Substitutions in a nanobody against a HicB family antitoxin

The target is a type II toxin-antitoxin system HicB family antitoxin from Bacteroidota, possibly a single domain of it.

Target sequence: MNTIKIKIEKTKDQYTAYAENVEGIYGGGDTVEKVKESILNAIILYKRYNKNSLPDILKDNYALKYVLET

Starting nanobody, numbered sequentially along the chain: QVQLQESGGGLVQPGGSLRLSCAASGDDVIFSNMGWYRQAPGHQRELVAVKSSGGTERYTESVKGRFTISRDNARKMVYLQMNSLKPEDTAVYYCNAEESWFSRGILESIDYWGQGTQVTVSS

The two are predicted to dock like this:
Amino acid sequence: MNTIKIKIEKTKDQYTAYAENVEGIYGGGDTVEKVKESILNAIILYKRYNKNSLPDILKDNYALKYVLET
Amino acid sequence: QVQLQESGGGLVQPGGSLRLSCAASGDDVIFSNMGWYRQAPGHQRELVAVKSSGGTERYTESVKGRFTISRDNARKMVYLQMNSLKPEDTAVYYCNAEESWFSRGILESIDYWGQGTQVTVSS
């Protein structure tokens, strides 16, 4: 099973996130929960548009690991 | 590693009921959240229901009063009872489980996903 690594950064009132090991995956929201939803759908959309050039990490089952430093 | 397996999907008439089940296997993990998402063709995957290990439940507005989430923590199971089904509930339903922990100022979480089970509501 592959692991997609997502770093979450907190600003004053909201969060932003990006995948460290997959180029072009970003997300955001006013809660960590919203950020996770945003990232999930960004990955789904990414896979739809990149069917013929999918990175190996996305070709098999994967877990999503999120890290937020406070 | 953790694997999630959904079951209980199928074809049902409007107004009918289905019960989805999801079993977690693999590493012995205490999940902070288990839940259900769904995705219809042409739509984003959306939360349907989630239940924390502490018993807090949350539902998307369109299913409140019709769907009920439950968990069996000992068996690592989560269920979705779906009543009064409508054609708009037609989607692939995905099981989700979250493992999270906090240590030394760092919050970490890992989300696991099932392969999905089709629910079709059609007359």

All structures and binding effects described here were computed, so they are predictions rather than laboratory measurements.

1. R58->N + F102->W + S109->G greatly reduced predicted binding. In the starting design, R58 in CDR2 formed a salt bridge with target E33. In CDR3, F102 grazed target T70, while S109 hydrogen-bonded to target K36 and paired its backbone with target Y66. The variant could not be placed reliably on the target. Asparagine lacks arginine's charge and glycine lacks serine's hydroxyl, so either loss may have mattered, but the effects could not be separated.

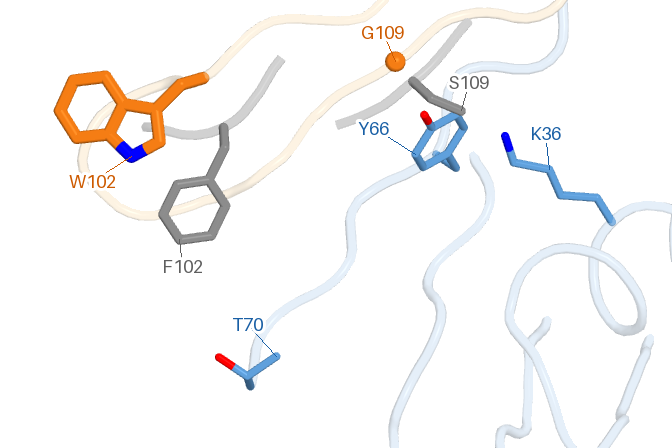
Binder S109->G and F102->W with target K36, Y66 and T70, showing old side chains in gray, new ones in orange and target residues in blue. In every panel, a dashed line is a polar contact in that particular model; the text goes by what most predictions agree on, which may be fewer bonds.

2. With E98->R + L107->F, both in CDR3, predicted affinity fell sharply. E98 had formed a salt bridge with K36 on a target helix, and L107 had packed against target L68 while hydrogen-bonding to its backbone. No dependable bound structure emerged. Arginine would put a positive charge near the lysine, a plausible source of repulsion, although this design did not test it alone.

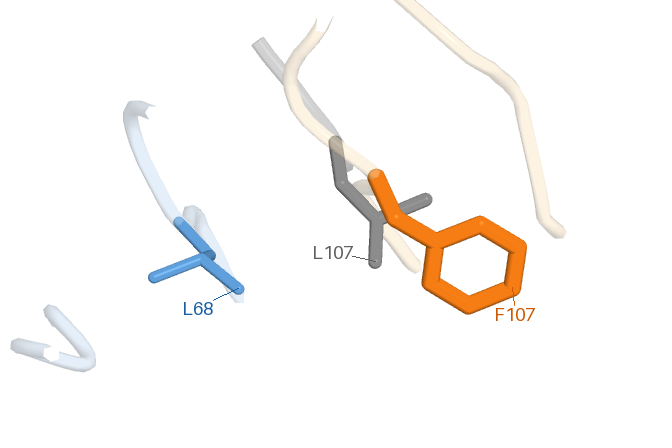
Binder L107->F near target L68, with the variant overlaid on the earlier pose.

3. E108->S + S109->W, in CDR3, was predicted to weaken binding. E108 had formed a salt bridge with target K65 and packed against target V67, whereas serine only brushed target Y66 and V67. W109 gave up the hydrogen bond to target K36 but kept the backbone pairing with Y66 and packed against target I8, V32, K36 and Y66. Binder W101 also came to rest on K65. The added packing apparently did not make up for what was lost.

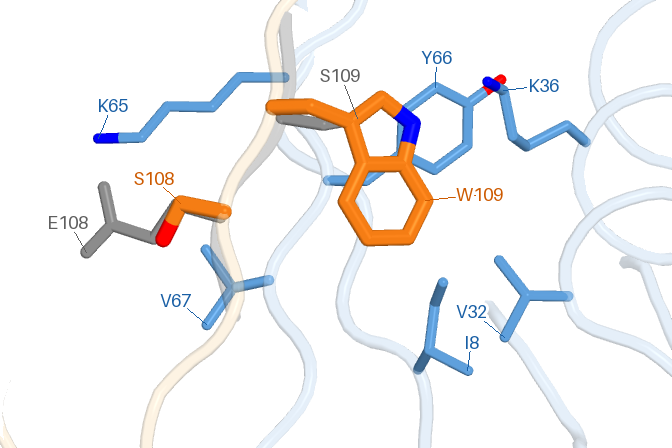
Binder S109->W and E108->S with target I8, V32, K36, K65, Y66 and V67.

4. D28->N, in CDR1, improved predicted binding, and this design became the running best. Neither residue made steady contact with the target. The substitution removed a negative charge with little change in shape, but the contacts did not explain the gain.

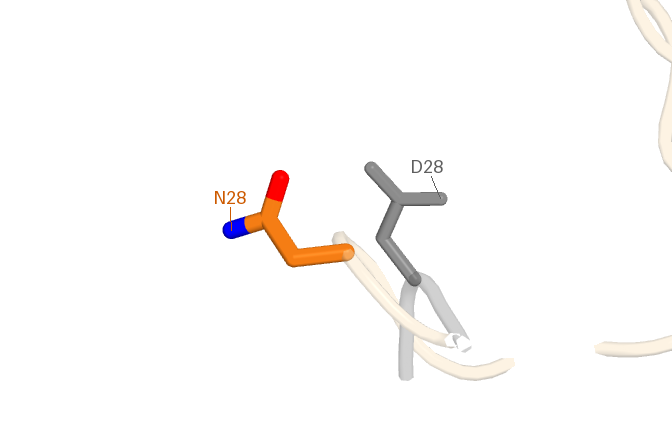
Binder D28->N, with no target residue close enough to be drawn.

5. R58->N + L107->F + D111->F was expected to give a much weaker binder than the running best. D111, in CDR3, had formed a salt bridge with target K36 and a backbone hydrogen bond with target L64. The new side chains could preserve neither that charge pair nor the one between binder R58 and target E33, and the binding mode became uncertain. Losing the salt bridges was a reasonable explanation, though no single substitution could be blamed.

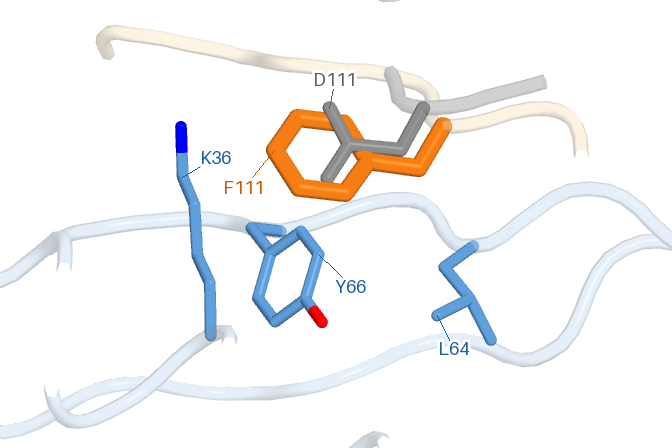
Binder D111->F with target K36, L64 and Y66.

6. G105->N + D111->P was predicted to be highly damaging. The backbone of G105, in CDR3, had hydrogen-bonded to T70, the last residue of the target chain. The variant had no convincing placement. Proline lacks both an amide hydrogen and a charge, so at 111 it may have disrupted the pairing with target L64 as well as the salt bridge to target K36. The contribution of N105 was unknown.

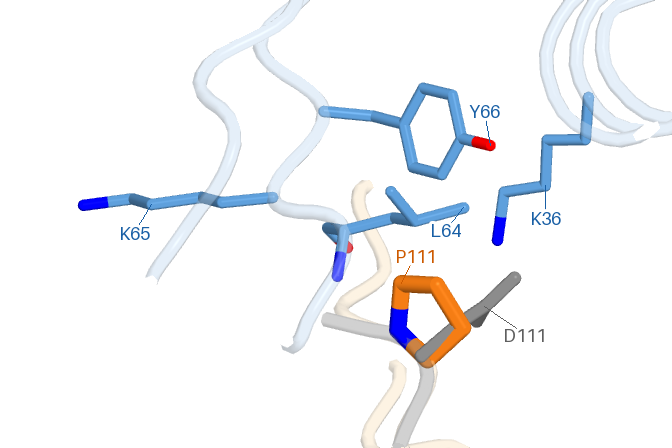
Binder D111->P with target K36, L64, K65 and Y66, the variant superimposed on the earlier pose.

7. S109->Y lowered predicted affinity steeply. Tyrosine kept the backbone pairing with target Y66 and packed against target V32 and Y66. However, the serine's hydrogen bond to target K36 disappeared, as did one from binder Q1 to the backbone of target M1. These losses may have contributed but hardly explained so large a drop, and the new packing was no guarantee of improvement.

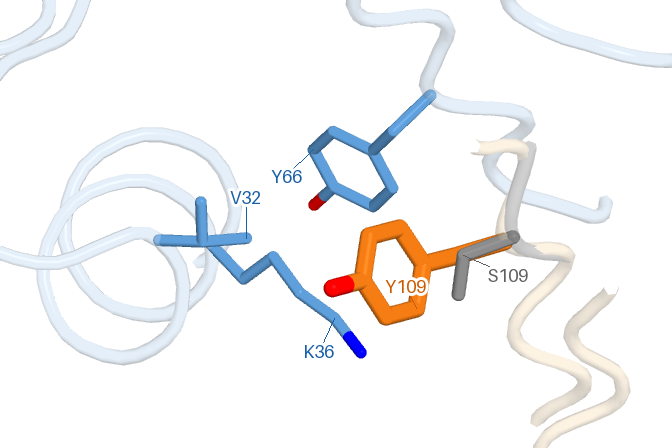
Binder S109->Y with target V32, K36 and Y66.

8. After E108->Q, predicted binding was greatly reduced. Glutamine is nearly the same shape as glutamate but neutral, so it could not keep the salt bridge to target K65, and the complex could not be modelled with confidence. This suggested that the charge mattered in the loop as it then stood, with serine at 109.

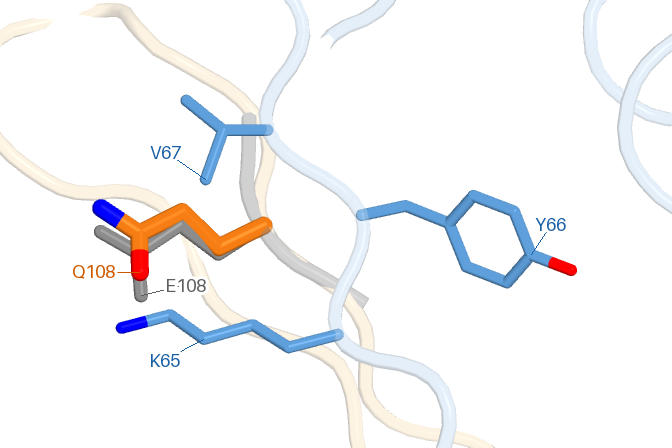
Binder E108->Q with target K65, Y66 and V67.

9. R58->H + I110->V + D111->T was predicted to weaken binding severely. I110, in CDR3, had packed against target K65, and valine offers a smaller surface for this. Histidine, which is mostly neutral, and threonine are poor replacements in the salt bridges to target E33 and K36. With no trustworthy bound structure, the cost of each substitution remained unresolved.

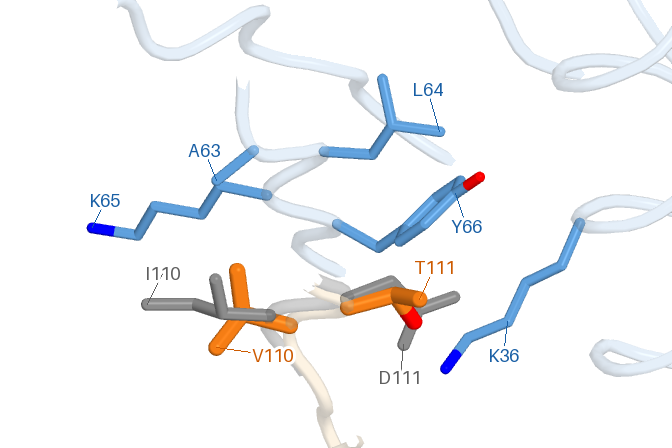
Binder D111->T and I110->V with target K36, A63, L64, K65 and Y66, the variant laid over the earlier pose.

10. N33->P + L107->R was expected to make a far weaker binder. N33, in CDR1, had no lasting target contact, while L107 lay against target L68. The variant found no clear position on the target. Proline may have distorted the nanobody's backbone, or arginine's charge may have been unsuited to a hydrophobic neighbour.

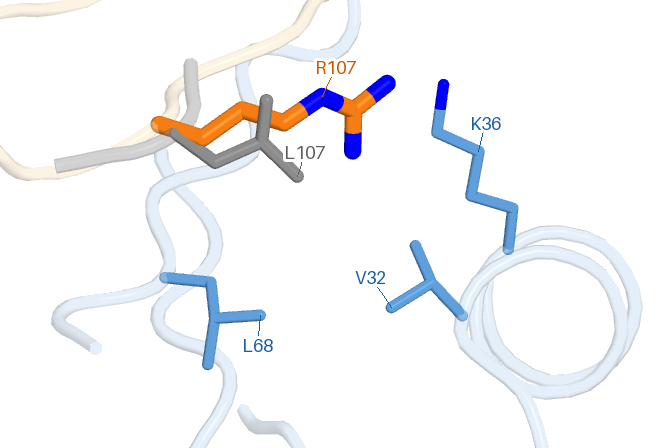
Binder L107->R with target V32, K36 and L68, the variant set onto the earlier pose.

11. With F102->Y + Y112->P, both in CDR3, predicted affinity fell a long way. F102 had only skimmed target T70, but Y112 had packed against target M1 and A63. No reliable complex was obtained. Proline seemed the likelier cause, since it removed an aromatic ring and constrained the backbone next to binder D111, but neither substitution was tested alone.

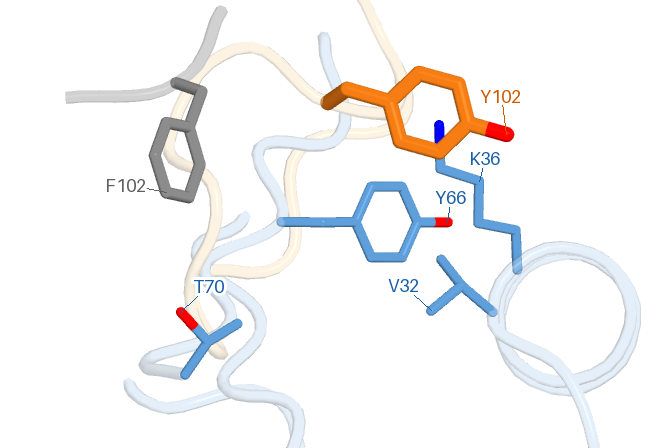
Binder F102->Y with target V32, K36, Y66 and T70, the variant overlaid on the earlier pose.

12. I110->E was predicted to be very damaging. Isoleucine had packed against target K65, and although glutamate might seem a natural partner for lysine, the variant had no well-defined binding mode. Lysine has a long hydrocarbon stem beneath its charged tip, and this position probably needed to cover that stem with a nonpolar side chain.

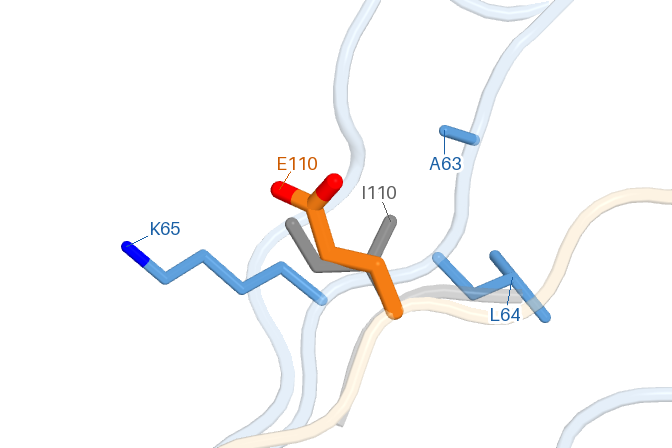
Binder I110->E with target A63, L64 and K65.

13. L107->F on its own was predicted to strengthen binding, and it joined D28->N in the running best. Like leucine, phenylalanine packed against target L68 and kept the backbone hydrogen bond to it. Binder D111 also gained packing against target K36. The broader ring may have covered this hydrophobic spot better. In hindsight, the losses in designs 2 and 5 probably came from the accompanying substitutions, which broke charge pairs.

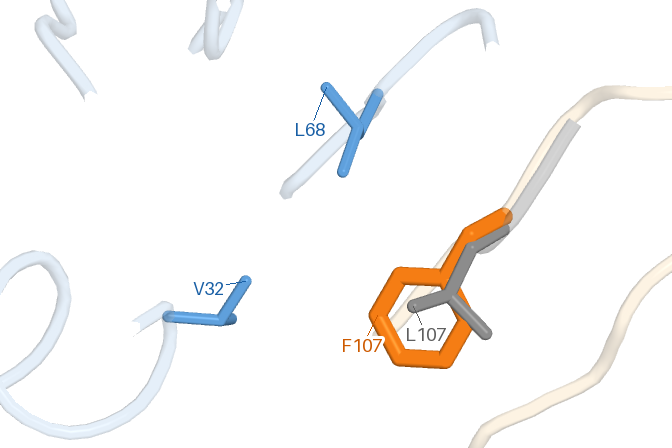
Binder L107->F with target V32 and L68.

14. F107->Q reduced predicted binding. Glutamine retained the backbone hydrogen bond to target L68 but no longer packed against that residue, and binder D111 lost its packing on target K36. Backbone pairing evidently was only part of this position's contribution, with a nonpolar side chain supplying more.

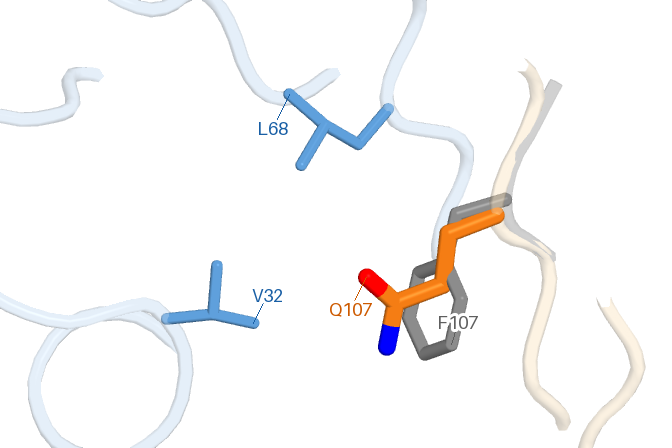
Binder F107->Q with target V32 and L68.

15. G105->H + Y112->L was expected to give a weaker binder. H105 preserved the backbone hydrogen bonding to target T70, and L112 still packed against target M1 and A63. The differences lay in the nanobody framework: Q3 gained packing on M1, but Q44 lost its packing on target N41, and R45 lost its hydrogen bond to N41 and its packing on target I44. The nanobody may have shifted away from that helix, though which substitution was responsible was unclear.

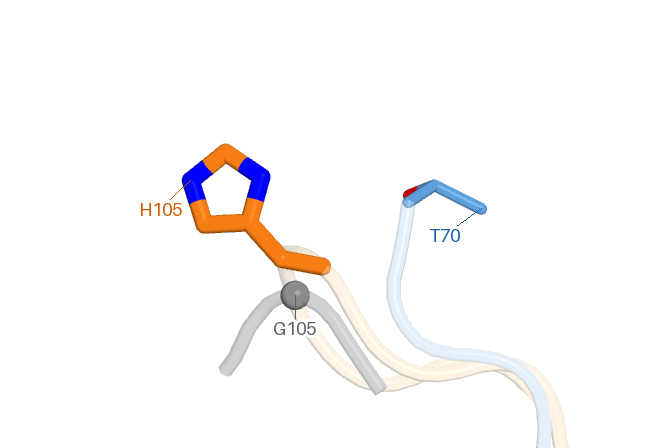
Binder G105->H with target T70.

16. Predicted affinity rose with G54->D + T56->S, and both were carried into the running best. These CDR2 positions had no steady target contact before or after. An indirect effect on the loop's shape was possible, but the interface offered no explanation.

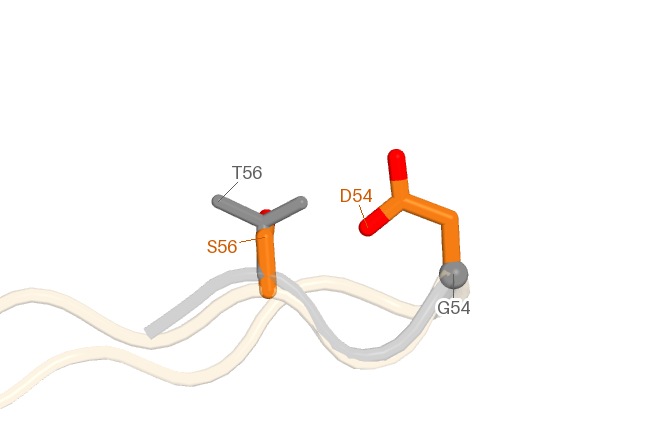
Binder G54->D and T56->S, with no target residue near enough to be drawn.

17. F107->I + E108->V + S109->W was predicted to be advantageous and became the running best. I107 kept the backbone bond to target L68 but packed against target T70. V108 packed against target K65 in place of the salt bridge. W109 lost the hydrogen bond to target K36, kept the pairing with target Y66, and packed against target V32, Y66 and L68, the last previously covered by binder F107. Isoleucine and valine are β-branched and favor extended backbones, which may have suited pairing with the target strand. Since W109 had also appeared in design 3, where predicted binding fell, the gain was best credited to the combination. The K65 salt bridge was dispensable in this setting.

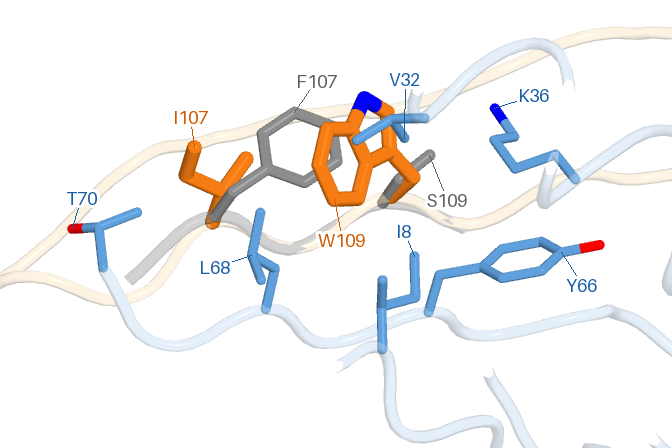
Binder S109->W and F107->I with target I8, V32, K36, Y66, L68 and T70.

18. I106->T, in CDR3, left predicted binding essentially unchanged, and the running best was retained. Both residues made only glancing contact with target V67, L68, E69 and T70, which probably explained why a smaller, more polar side chain was tolerated.

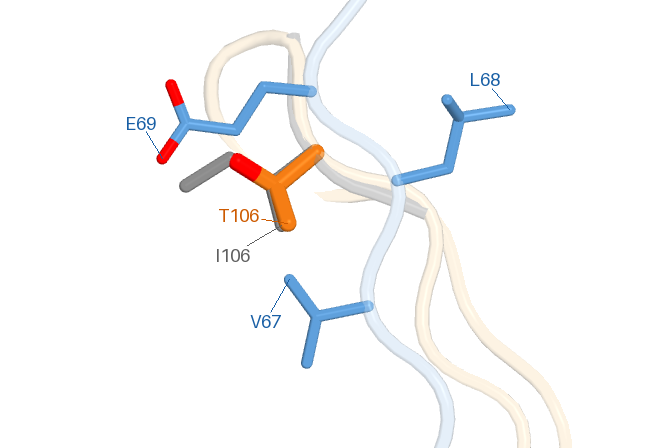
Binder I106->T with target V67, L68 and E69.

Design 17 was the best overall, with a confidently modelled interface and much stronger predicted binding than the starting nanobody. Relative to the start, it carried D28->N + G54->D + T56->S + L107->I + E108->V + S109->W.

Final sequence: QVQLQESGGGLVQPGGSLRLSCAASGDNVIFSNMGWYRQAPGHQRELVAVKSSDGSERYTESVKGRFTISRDNARKMVYLQMNSLKPEDTAVYYCNAEESWFSRGIIVWIDYWGQGTQVTVSS

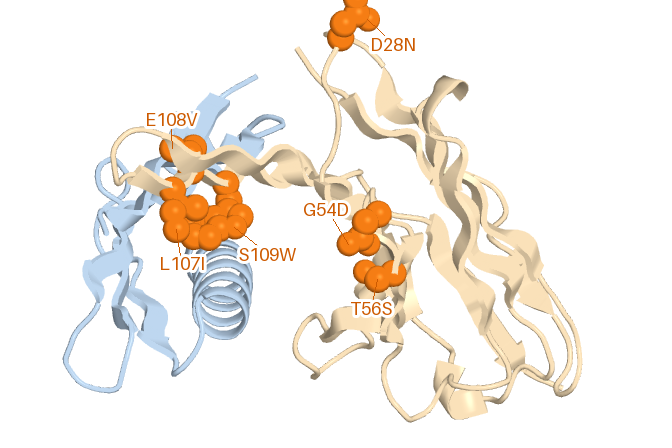
The whole final complex, with the target in pale blue, the binder in pale orange and side chains that differ from the start as orange spheres.

Against this target, the predictions favor a CDR3 that runs along the strand near the target's C-terminus, with the backbones of binder positions 105, 107, 109 and 111 bonding to target T70, L68, Y66 and L64 respectively. They favor nonpolar side chains at binder 107 and 110, the latter against target K65. At binder 108 and 109, glutamate with serine was workable, but the best design had valine with tryptophan alongside I107, covering target K65 and the V32, Y66 and L68 patch.

The favored designs also kept binder E98 and D111 paired with target K36, and binder R58 with target E33, although these were only ever replaced in combinations. Binder Y112 rested on target M1 and A63, while framework Q44, R45 and W113 met the target helix at L40, N41 and I44. The predictions argue against breaking those charge pairs, introducing proline at binder 111 or 112, placing glutamine at 107 or glutamate at 110, and making Q108 or Y109 as isolated substitutions.